# Tuning an antibody Fv against a SelB C-terminal domain-containing protein

The target is a SelB C-terminal domain-containing protein from Enterococcus hirae.

Target sequence: MEALDATSAVFLTHEYVLSGKIYQQAIQQIQTYIKKNKKMTLADFRDMTNSSRKASMLILESIDKLGITKRVENYRILGKQEGD

Starting Fv, numbered sequentially along each chain: VH: QVQLQESGPGLVKPSETLSLTCTVSGGSISSDKYIWGWIRQPPGKGLEWIGSIYDGRSTLYNPSLKSRVTISVDTSKNQFSLKMNSMTAADTAVYYCARLDLGAVSGDPAILLLGWRYWGQGTLVTVSS VL: QSALTQPPSVSGAPGQRVAISCTGSSANVEISNYVHWYQQLPRTAPKLLIYGNNKRPSGVPDRFSGSQSGTSASLVITGLQPEDEADYFCQSVDSSLQQFVFGTGTKVTVL

Predicted complex (target, then binder):
Amino acid sequence: MEALDATSAVFLTHEYVLSGKIYQQAIQQIQTYIKKNKKMTLADFRDMTNSSRKASMLILESIDKLGITKRVENYRILGKQEGD
Amino acid sequence: QVQLQESGPGLVKPSETLSLTCTVSGGSISSDKYIWGWIRQPPGKGLEWIGSIYDGRSTLYNPSLKSRVTISVDTSKNQFSLKMNSMTAADTAVYYCARLDLGAVSGDPAILLLGWRYWGQGTLVTVSS
Amino acid sequence: QSALTQPPSVSGAPGQRVAISCTGSSANVEISNYVHWYQQLPRTAPKLLIYGNNKRPSGVPDRFSGSQSGTSASLVITGLQPEDEADYFCQSVDSSLQQFVFGTGTKVTVL
């Protein structure tokens, strides 16, 4: 799949990086999950990815900043991206 | 022992494309343990990161240069390359290739940045008519 | 601005202590929370001196140390030697702009 070759490494914070492939896979999994289940908790995402709480929070916060998800108290829903 | 060596022309005319290659020995460019990058330094000035490549395919570029920079890999030669279009006198600098080390965090896909540990010797590129 | 600011120069006599600060801009003070430090001797490539705020690679003397406090990172050289006369750069990542960022550089002069 040639689209994955264009994905950069993604800086989650000043000290942590994640491969672009894993980042895009996480976005796709989140979108699929929320479309089916309407919302996703941190626990849901951790089960989905088998990641530590810290890593999961860093990934989700990064994805929230893109507007793909929106945090509502203790769960997330799909966000509206600008330019839709 | 990891060694990096820049090669390419030392003189480029204004508006032309700079093409540099970094040859790596002692490690694979396709390894997910390292980020490989280009960093430049105008004479008497500071360091500027140009761009990098991760795992042989994932590129990231300095936003101020992104429109005219391409980094590519030749895994068969264990080399990565820099192309920079539309060179001007402001692009005169020493160009370094370098390796940034990554550290695993136990049980996590997120990876620590451990700094640019290995550097080539640098090659001066002068942009002059 | 996402620049990392360092003093342009510091100086000290042999045997003394010098410190170099590395501070993010008012718009991004957190960029200095996790830094690496490089030594660049005249006409040479930079050499990694400190990574992850305070860790030394093998072969770097323990008179070089790094720390982070508040909104500033610091490189300290104790027991200053003539061979420490060099340029020193901090470096971090701006995660908002997705770029590596080097500090403005500090020239250390040994008197």
């Amino acid at each position: 799949m040639e689209a994955l070759d264009a994905t950069s490494a993604v800086f989650l914070t000043h000290e942590y990086v994640l491969s672009g492939k894993i980042y895009q896979q996480a976005i796709q999994q989140i979108q699929t999950y929320i479309k089916k289940n309407k919302k996703m908790t941190l626990a849901d995402f951790r089960d989905m990815t088998n990641s530590s709480r810290k890593a999961s929070m860093l990934i989700l916060e990064s994805i929230d900043k893109l507007g793909i998800t929106k945090r509502v108290e203790n769960y997330r829903i799909l966000g509206k991206q600008e330019g839709d | 022992q990891v060694q990096l060596q820049e090669s390419g022309p030392g003189l480029v005319k204004p508006s032309e494309t700079l093409s540099l290659t970094c040859t790596v020995s002692g490690g694979s460019i396709s390894s997910d343990k390292y980020i490989w990058g280009w960093i430049r330094q105008p004479p008497g000035k500071g360091l500027e990161w140009i761009g990098s490549i991760y795992d042989g395919r994932s590129t990231l570029y300095n936003p101020s240069l992104k429109s005219r920079v391409t980094i590519s890999v030749d895994t068969s030669k264990n080399q990565f390359s820099l192309k920079m279009n539309s060179m001007t006198a402001a692009d005169t600098a020493v160009y370094y290739c370098a390796r940034l080390d990554l550290g695993a965090v136990s049980g996590d896909p997120a990876i620590l940045l451990l700094g640019w540990r290995y550097w080539g010797q640098g090659t001066l590129v002068t942009v002059s008519s | 601005q996402s620049a990392l600011t360092q003093p342009p120069s510091v100086s000290g006599a042999p045997g003394q202590r010098v410190a170099i600060s590395c501070t993010g801009s008012s718009a991004n003070v957190e960029i200095s929370n996790y830094v690496h430090w490089y030594q660049q001797l005249p006409r040479t490539a930079p050499k990694l001196l400190i990574y992850g705020n305070n860790k030394r690679p093998s072969g770097v003397p323990d008179r070089f140390s790094g720390s982070q406090s508040g909104t500033s990172a610091s490189l300290v050289i104790t027991g200053l030697q003539p061979e420490d006369e060099a340029d020193y750069f901090c470096q971090s990542v701006d995660s908002s702009l997705q770029q590596f960022v080097f500090g403005t550089g500090t020239k250390v002069t040994v008197l």

All structures and binding effects here are computed estimates that only experiments could confirm.

## Light E30D

What happens when an acidic side chain in CDR-L1 is shortened? Computed binding stays about level, and the starting design remains the baseline. Light E30 hydrogen-bonds to target H14 through its backbone, and aspartate does the same, so side-chain length probably matters little to this contact.

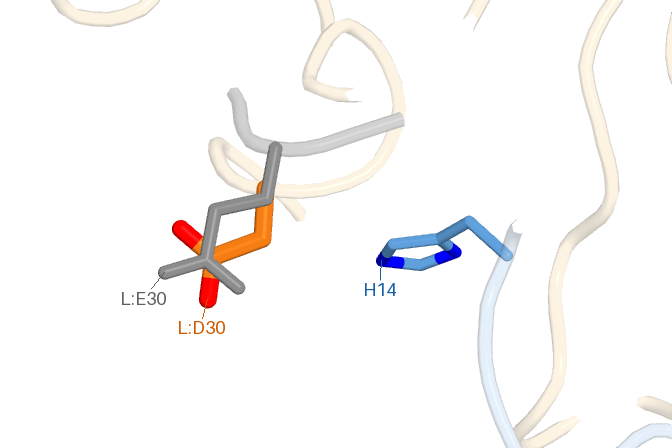
Light E30D beside target H14, with the old side chain in gray, the new one in orange and the target in blue. Only one of the repeated predictions is pictured each time, with dashes for its possible hydrogen bonds; only those that persist from model to model count as bonds in the text.

## Heavy L102M/light Y34R

How does methionine in CDR-H3 fare alongside arginine in CDR-L1? The pair scores below the baseline. Heavy L102 only grazes target V17, while light Y34 rests against target H14 and E15. The candidate cannot be placed reliably, so its contacts are unknown and neither mutation can be singled out.

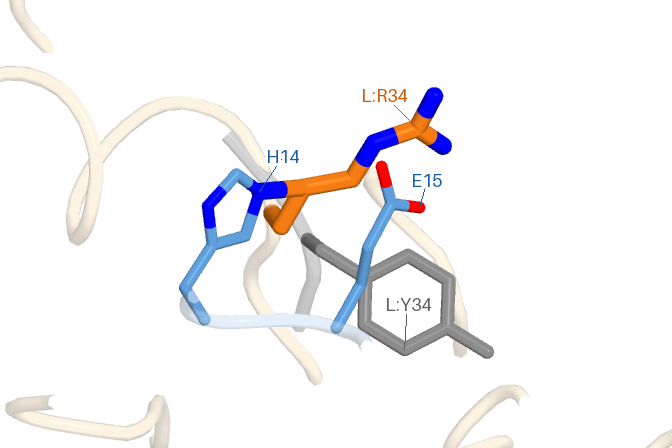
Light Y34R with target H14 and E15.

## Light F100H

What does exchanging one ring for another do in CDR-L3? It is predicted to diminish binding. Light F100 lies against target F11, a nonpolar pairing that the smaller, more polar histidine may serve less well. That is an inference, since the candidate's binding geometry is uncertain.

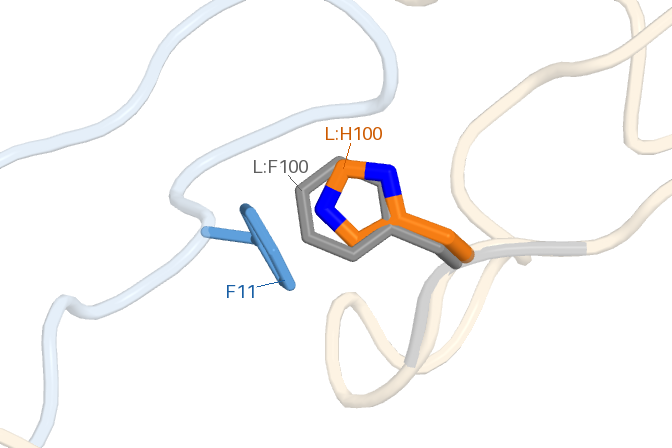
Light F100H laid onto the baseline's pose, with target F11.

## Heavy L60V

How does a smaller hydrophobic residue do in CDR-H2? It scores about even with the baseline and is not kept. Leucine reaches target F11, whereas valine only brushes target A9. Meanwhile heavy S58 gains packing and a backbone hydrogen bond with target T7, which may offset the lost contact.

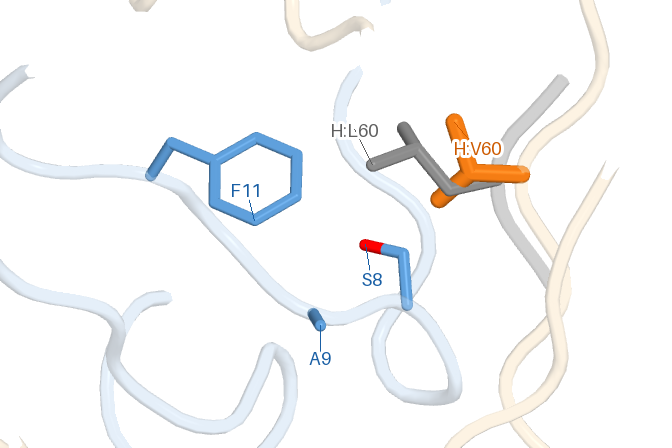
Heavy L60V with target S8, A9 and F11.

## Heavy G107S/light Y34F

What follows from adding a hydroxyl in CDR-H3 and removing one in CDR-L1? Computed binding goes down. In the baseline, heavy G107 is in marginal contact with target N50, and light Y34 meets target H14 and E15. Serine restricts a flexible backbone and phenylalanine is less polar than tyrosine, but without a dependable model of the complex the cause stays open.

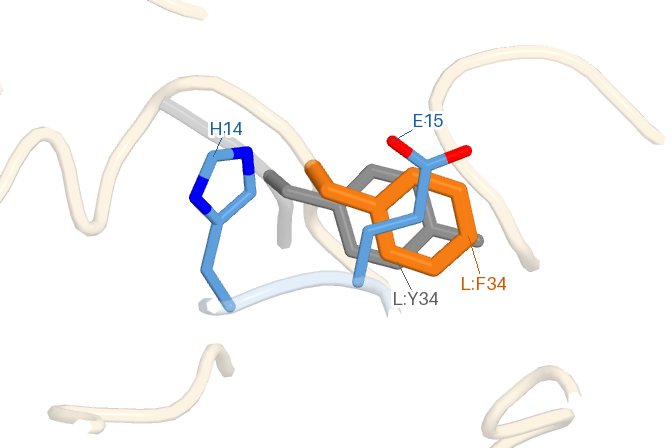
Light Y34F with target H14 and E15.

## Light N28D

What is the effect of turning a CDR-L1 amide into an acid? Predicted binding hardly moves, and the baseline stands. Asparagine just skims target H14, while aspartate hydrogen-bonds to it. Light I31 also settles against that histidine, but light E30 loses its backbone bond there, so the changes may cancel.

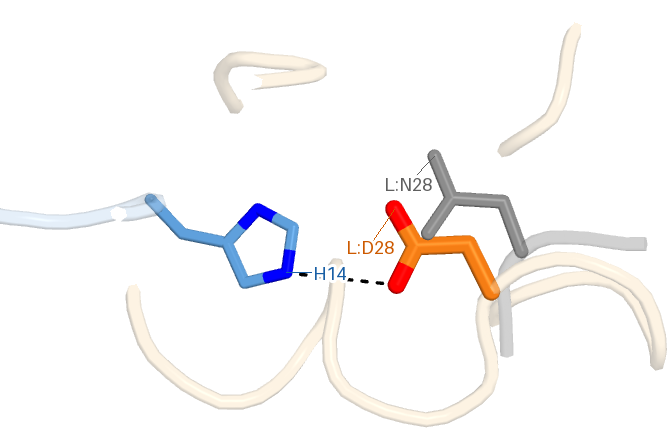
Light N28D with target H14.

## Heavy S58I/light S92H

How do larger residues fare in place of serines in CDR-H2 and CDR-L3? The result is a predicted loss. Heavy S58 hydrogen-bonds to the backbone of target T7, which an isoleucine side chain cannot do. Light S92 sits at the fringe of target H14, where histidine adds bulk. Either could matter, and the candidate's position on the target is unresolved.

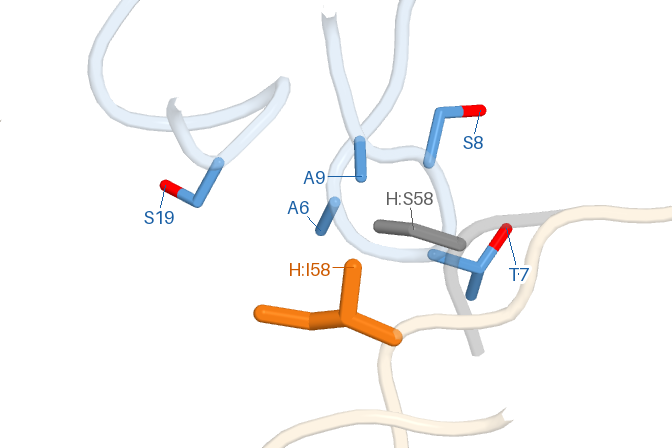
Heavy S58I with target A6, T7, S8, A9 and S19.

## Heavy L113P

What does proline do in CDR-H3? This candidate scores below the baseline. Heavy L113 nestles against target F11, E15 and V17, and its backbone hydrogen-bonds to that of target E15, in a strand. No trustworthy pose emerges, but proline lacks both leucine's reach and a backbone NH, so it could disturb the packing and the pairing.

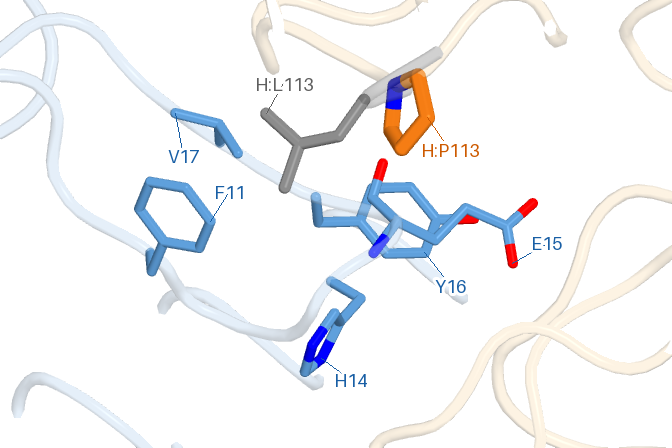
Heavy L113P with target F11, H14, E15, Y16 and V17.

## Heavy A110L

What happens when a CDR-H3 alanine grows into leucine? Computed binding goes up, and this candidate becomes the baseline. Alanine touches target A55, in a helix. Leucine keeps that contact and reaches target Y16, while heavy I111 gains packing against target V17. The loop may be sitting more snugly on this nonpolar surface, though the benefit could depend on the rest of the design.

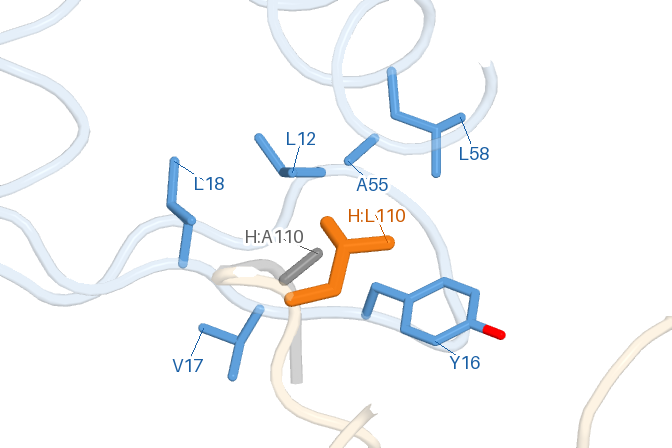
Heavy A110L with target L12, Y16, V17, L18, A55 and L58.

## Light Y34Q/S95R

How do glutamine in CDR-L1 and arginine in CDR-L3 work together? They are predicted to diminish binding. Light Q34 hydrogen-bonds to target E15 but gives up tyrosine's contact with target H14. Light R95 bonds to the backbone of target L12 and still touches target T13, yet loses serine's contact with target F11 and brings positive charge near target K65. Lost packing and repulsion may outweigh the new hydrogen bonds.

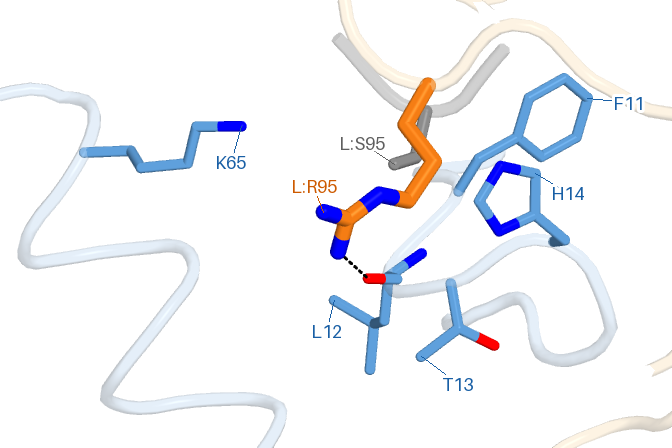
Light S95R with target F11, L12, T13, H14 and K65.

## Heavy R57G/I111G

What comes of placing glycines in CDR-H2 and CDR-H3? The pair is a predicted gain and is carried into the baseline. Heavy R57, close to the like-charged target K21 in the starting design, by now only brushes target T7, and its replacement makes no lasting contact. Heavy G111 keeps the backbone bond to target V17, while heavy L102 takes over the packing there. Removing charge or easing crowding could each help, and this candidate cannot separate them.

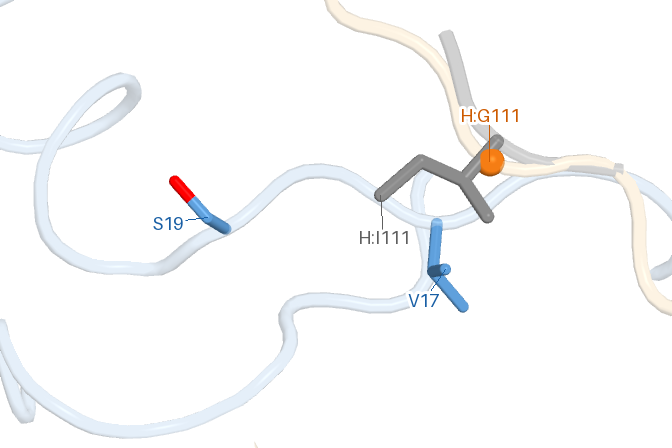
Heavy I111G with target V17 and S19.

## Heavy L110A/light I31G

What if alanine returns to CDR-H3 while CDR-L1 receives a glycine? Computed binding is essentially unchanged, so the baseline keeps heavy L110. Alanine retains target Y16 but loses target A55, and light position 31 has no consistent contact either way. In CDR-H2, heavy Y54 and D55 pick up target V17 and S19, and heavy S58 moves from target S8 to A9. These adjustments may compensate, suggesting that leucine is not essential here.

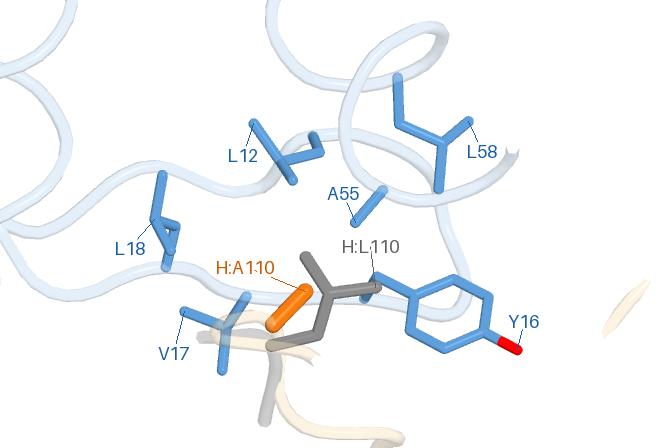
Heavy L110A with target L12, Y16, V17, L18, A55 and L58.

## Heavy L113R

How does a positive charge fare at this CDR-H3 position? It scores far below the baseline. Arginine preserves leucine's backbone bond to target E15 and its contacts with target F11 and V17, but no longer packs against E15, and the Fv shifts on the target. Despite the nearby glutamate, no salt bridge appears. A long, charged side chain seems a poor match for this largely hydrophobic site.

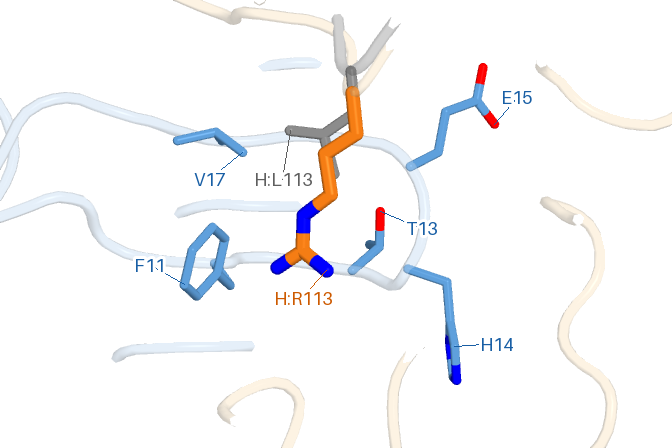
Heavy L113R with target F11, T13, H14, E15 and V17.

## Heavy L113M/light Q98F

What about methionine in CDR-H3 with phenylalanine in CDR-L3? Computed binding goes down sharply. Methionine is hydrophobic but lacks the branching that leucine presents to target F11, E15 and V17. Light Q98 has no stable target contact in this baseline, though a ring there could crowd its neighbors. The pose is too uncertain to apportion the loss.

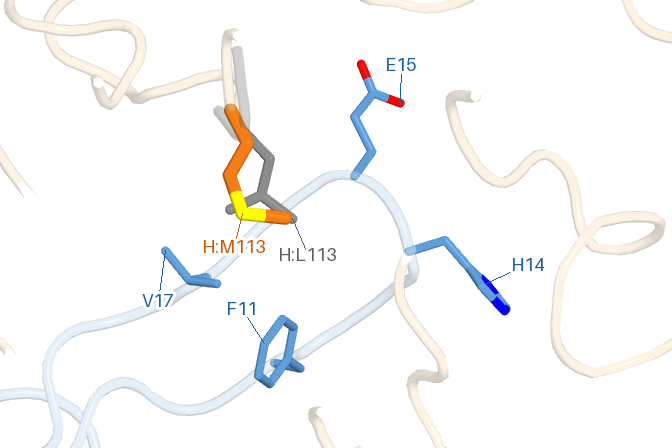
Heavy L113M laid onto the baseline's pose, with target F11, H14, E15 and V17.

## Heavy L113F

How does an aromatic ring do in the same CDR-H3 position? It brings a large predicted loss. Phenylalanine might seem a natural partner for target F11, yet no reliable complex results. Taken with the other replacements, this suggests that the space among target F11, E15 and V17 calls for leucine's shape as well as its hydrophobicity.

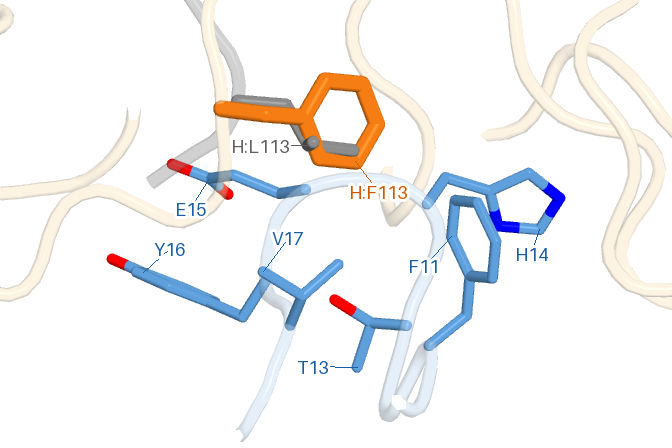
Heavy L113F laid onto the baseline's pose, with target F11, T13, H14, E15, Y16 and V17.

## Heavy G111V

What happens when this CDR-H3 glycine becomes valine? The mutation is predicted to diminish binding greatly. Valine keeps the backbone bond to target V17 and adds packing there, but heavy L102 loses its own contact with that residue, mirroring the arrangement with isoleucine. A beta-branched side chain may obstruct a better fit of the loop.

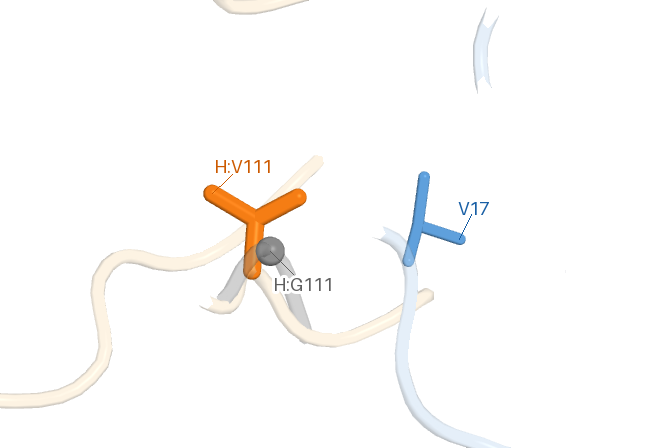
Heavy G111V with target V17.

## Heavy D108S

What does trading an acid for a small hydroxyl do in CDR-H3? It is predicted to boost binding and joins the baseline. Aspartate hydrogen-bonds to the side chain and backbone of target S52 and leans on target A55, whereas serine merely grazes A55. The local contacts therefore do not explain the gain. Elsewhere, heavy S58 leaves target S8, heavy Y54 reaches target V17, and heavy D55 packs against and hydrogen-bonds to target S19, so the Fv may be settling more favorably.

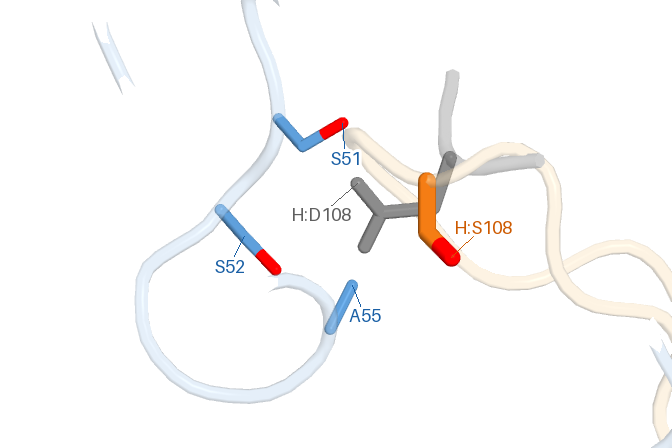
Heavy D108S with target S51, S52 and A55.

## Heavy L102R

How does arginine fare in place of this CDR-H3 leucine? It scores below the baseline and is set aside. Leucine sits against target V17, which arginine scarcely reaches. Heavy Y54 moves from target V17 to A9, heavy D55 loses its hydrogen bond to target S19, and heavy L110 loses target L12. A charge beside the nonpolar valine plausibly unsettles the surrounding contacts.

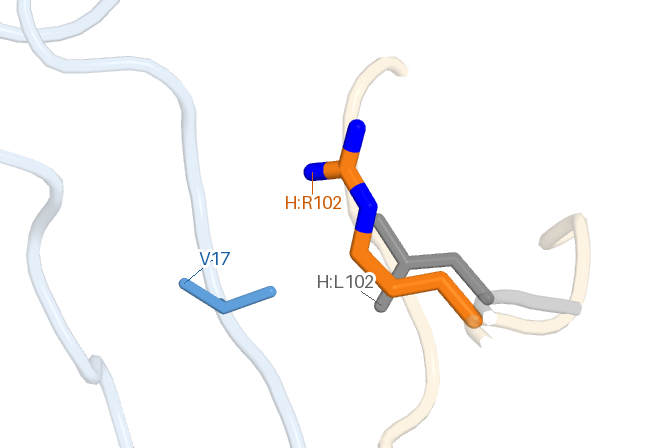
Heavy L102R with target V17.

## The resulting design and what the target favors

The best design carries heavy R57G/D108S/A110L/I111G and the original light chain. It scores far above the starting design, with a confidently modelled interface.

Final Fv: VH: QVQLQESGPGLVKPSETLSLTCTVSGGSISSDKYIWGWIRQPPGKGLEWIGSIYDGGSTLYNPSLKSRVTISVDTSKNQFSLKMNSMTAADTAVYYCARLDLGAVSGSPLGLLLGWRYWGQGTLVTVSS VL: QSALTQPPSVSGAPGQRVAISCTGSSANVEISNYVHWYQQLPRTAPKLLIYGNNKRPSGVPDRFSGSQSGTSASLVITGLQPEDEADYFCQSVDSSLQQFVFGTGTKVTVL

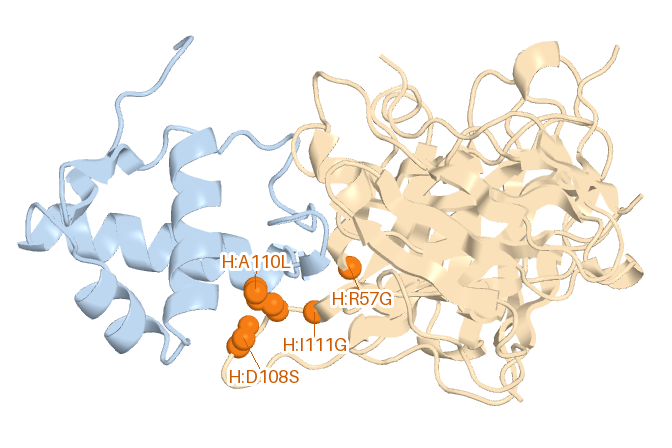
The final complex, with the target in pale blue, the binder in pale orange and side chains that differ from the start as orange spheres.

The predictions favor a CDR-H3 that pairs with the target's strand, through backbone bonds from heavy G111 to target V17 and from heavy L113 to target E15. Heavy position 113 prefers leucine over every alternative tried. Glycine at heavy 111 appears to leave room for the nonpolar heavy L102 against target V17. Heavy L110 covers target L12, Y16, L18, A55 and I59, although alanine scores similarly in one combination. At heavy 108, a small neutral serine is favored over aspartate.

Around this core, the models support keeping aromatic light F100 against target F11. Light Y34 against target H14 and E15 also looks worth retaining, though it was only replaced alongside other mutations. In CDR-H2, heavy Y54 and D55 engage target S19. Light positions 28 and 30 and heavy position 60 tolerate the conservative changes tried.

The predictions argue against arginine at heavy 102 or 113, beta-branching at heavy 111 and, more tentatively, positive charge near target K21 or K65. Overall they favor a close nonpolar fit around the paired backbones, and an extra side-chain hydrogen bond does not by itself raise computed binding.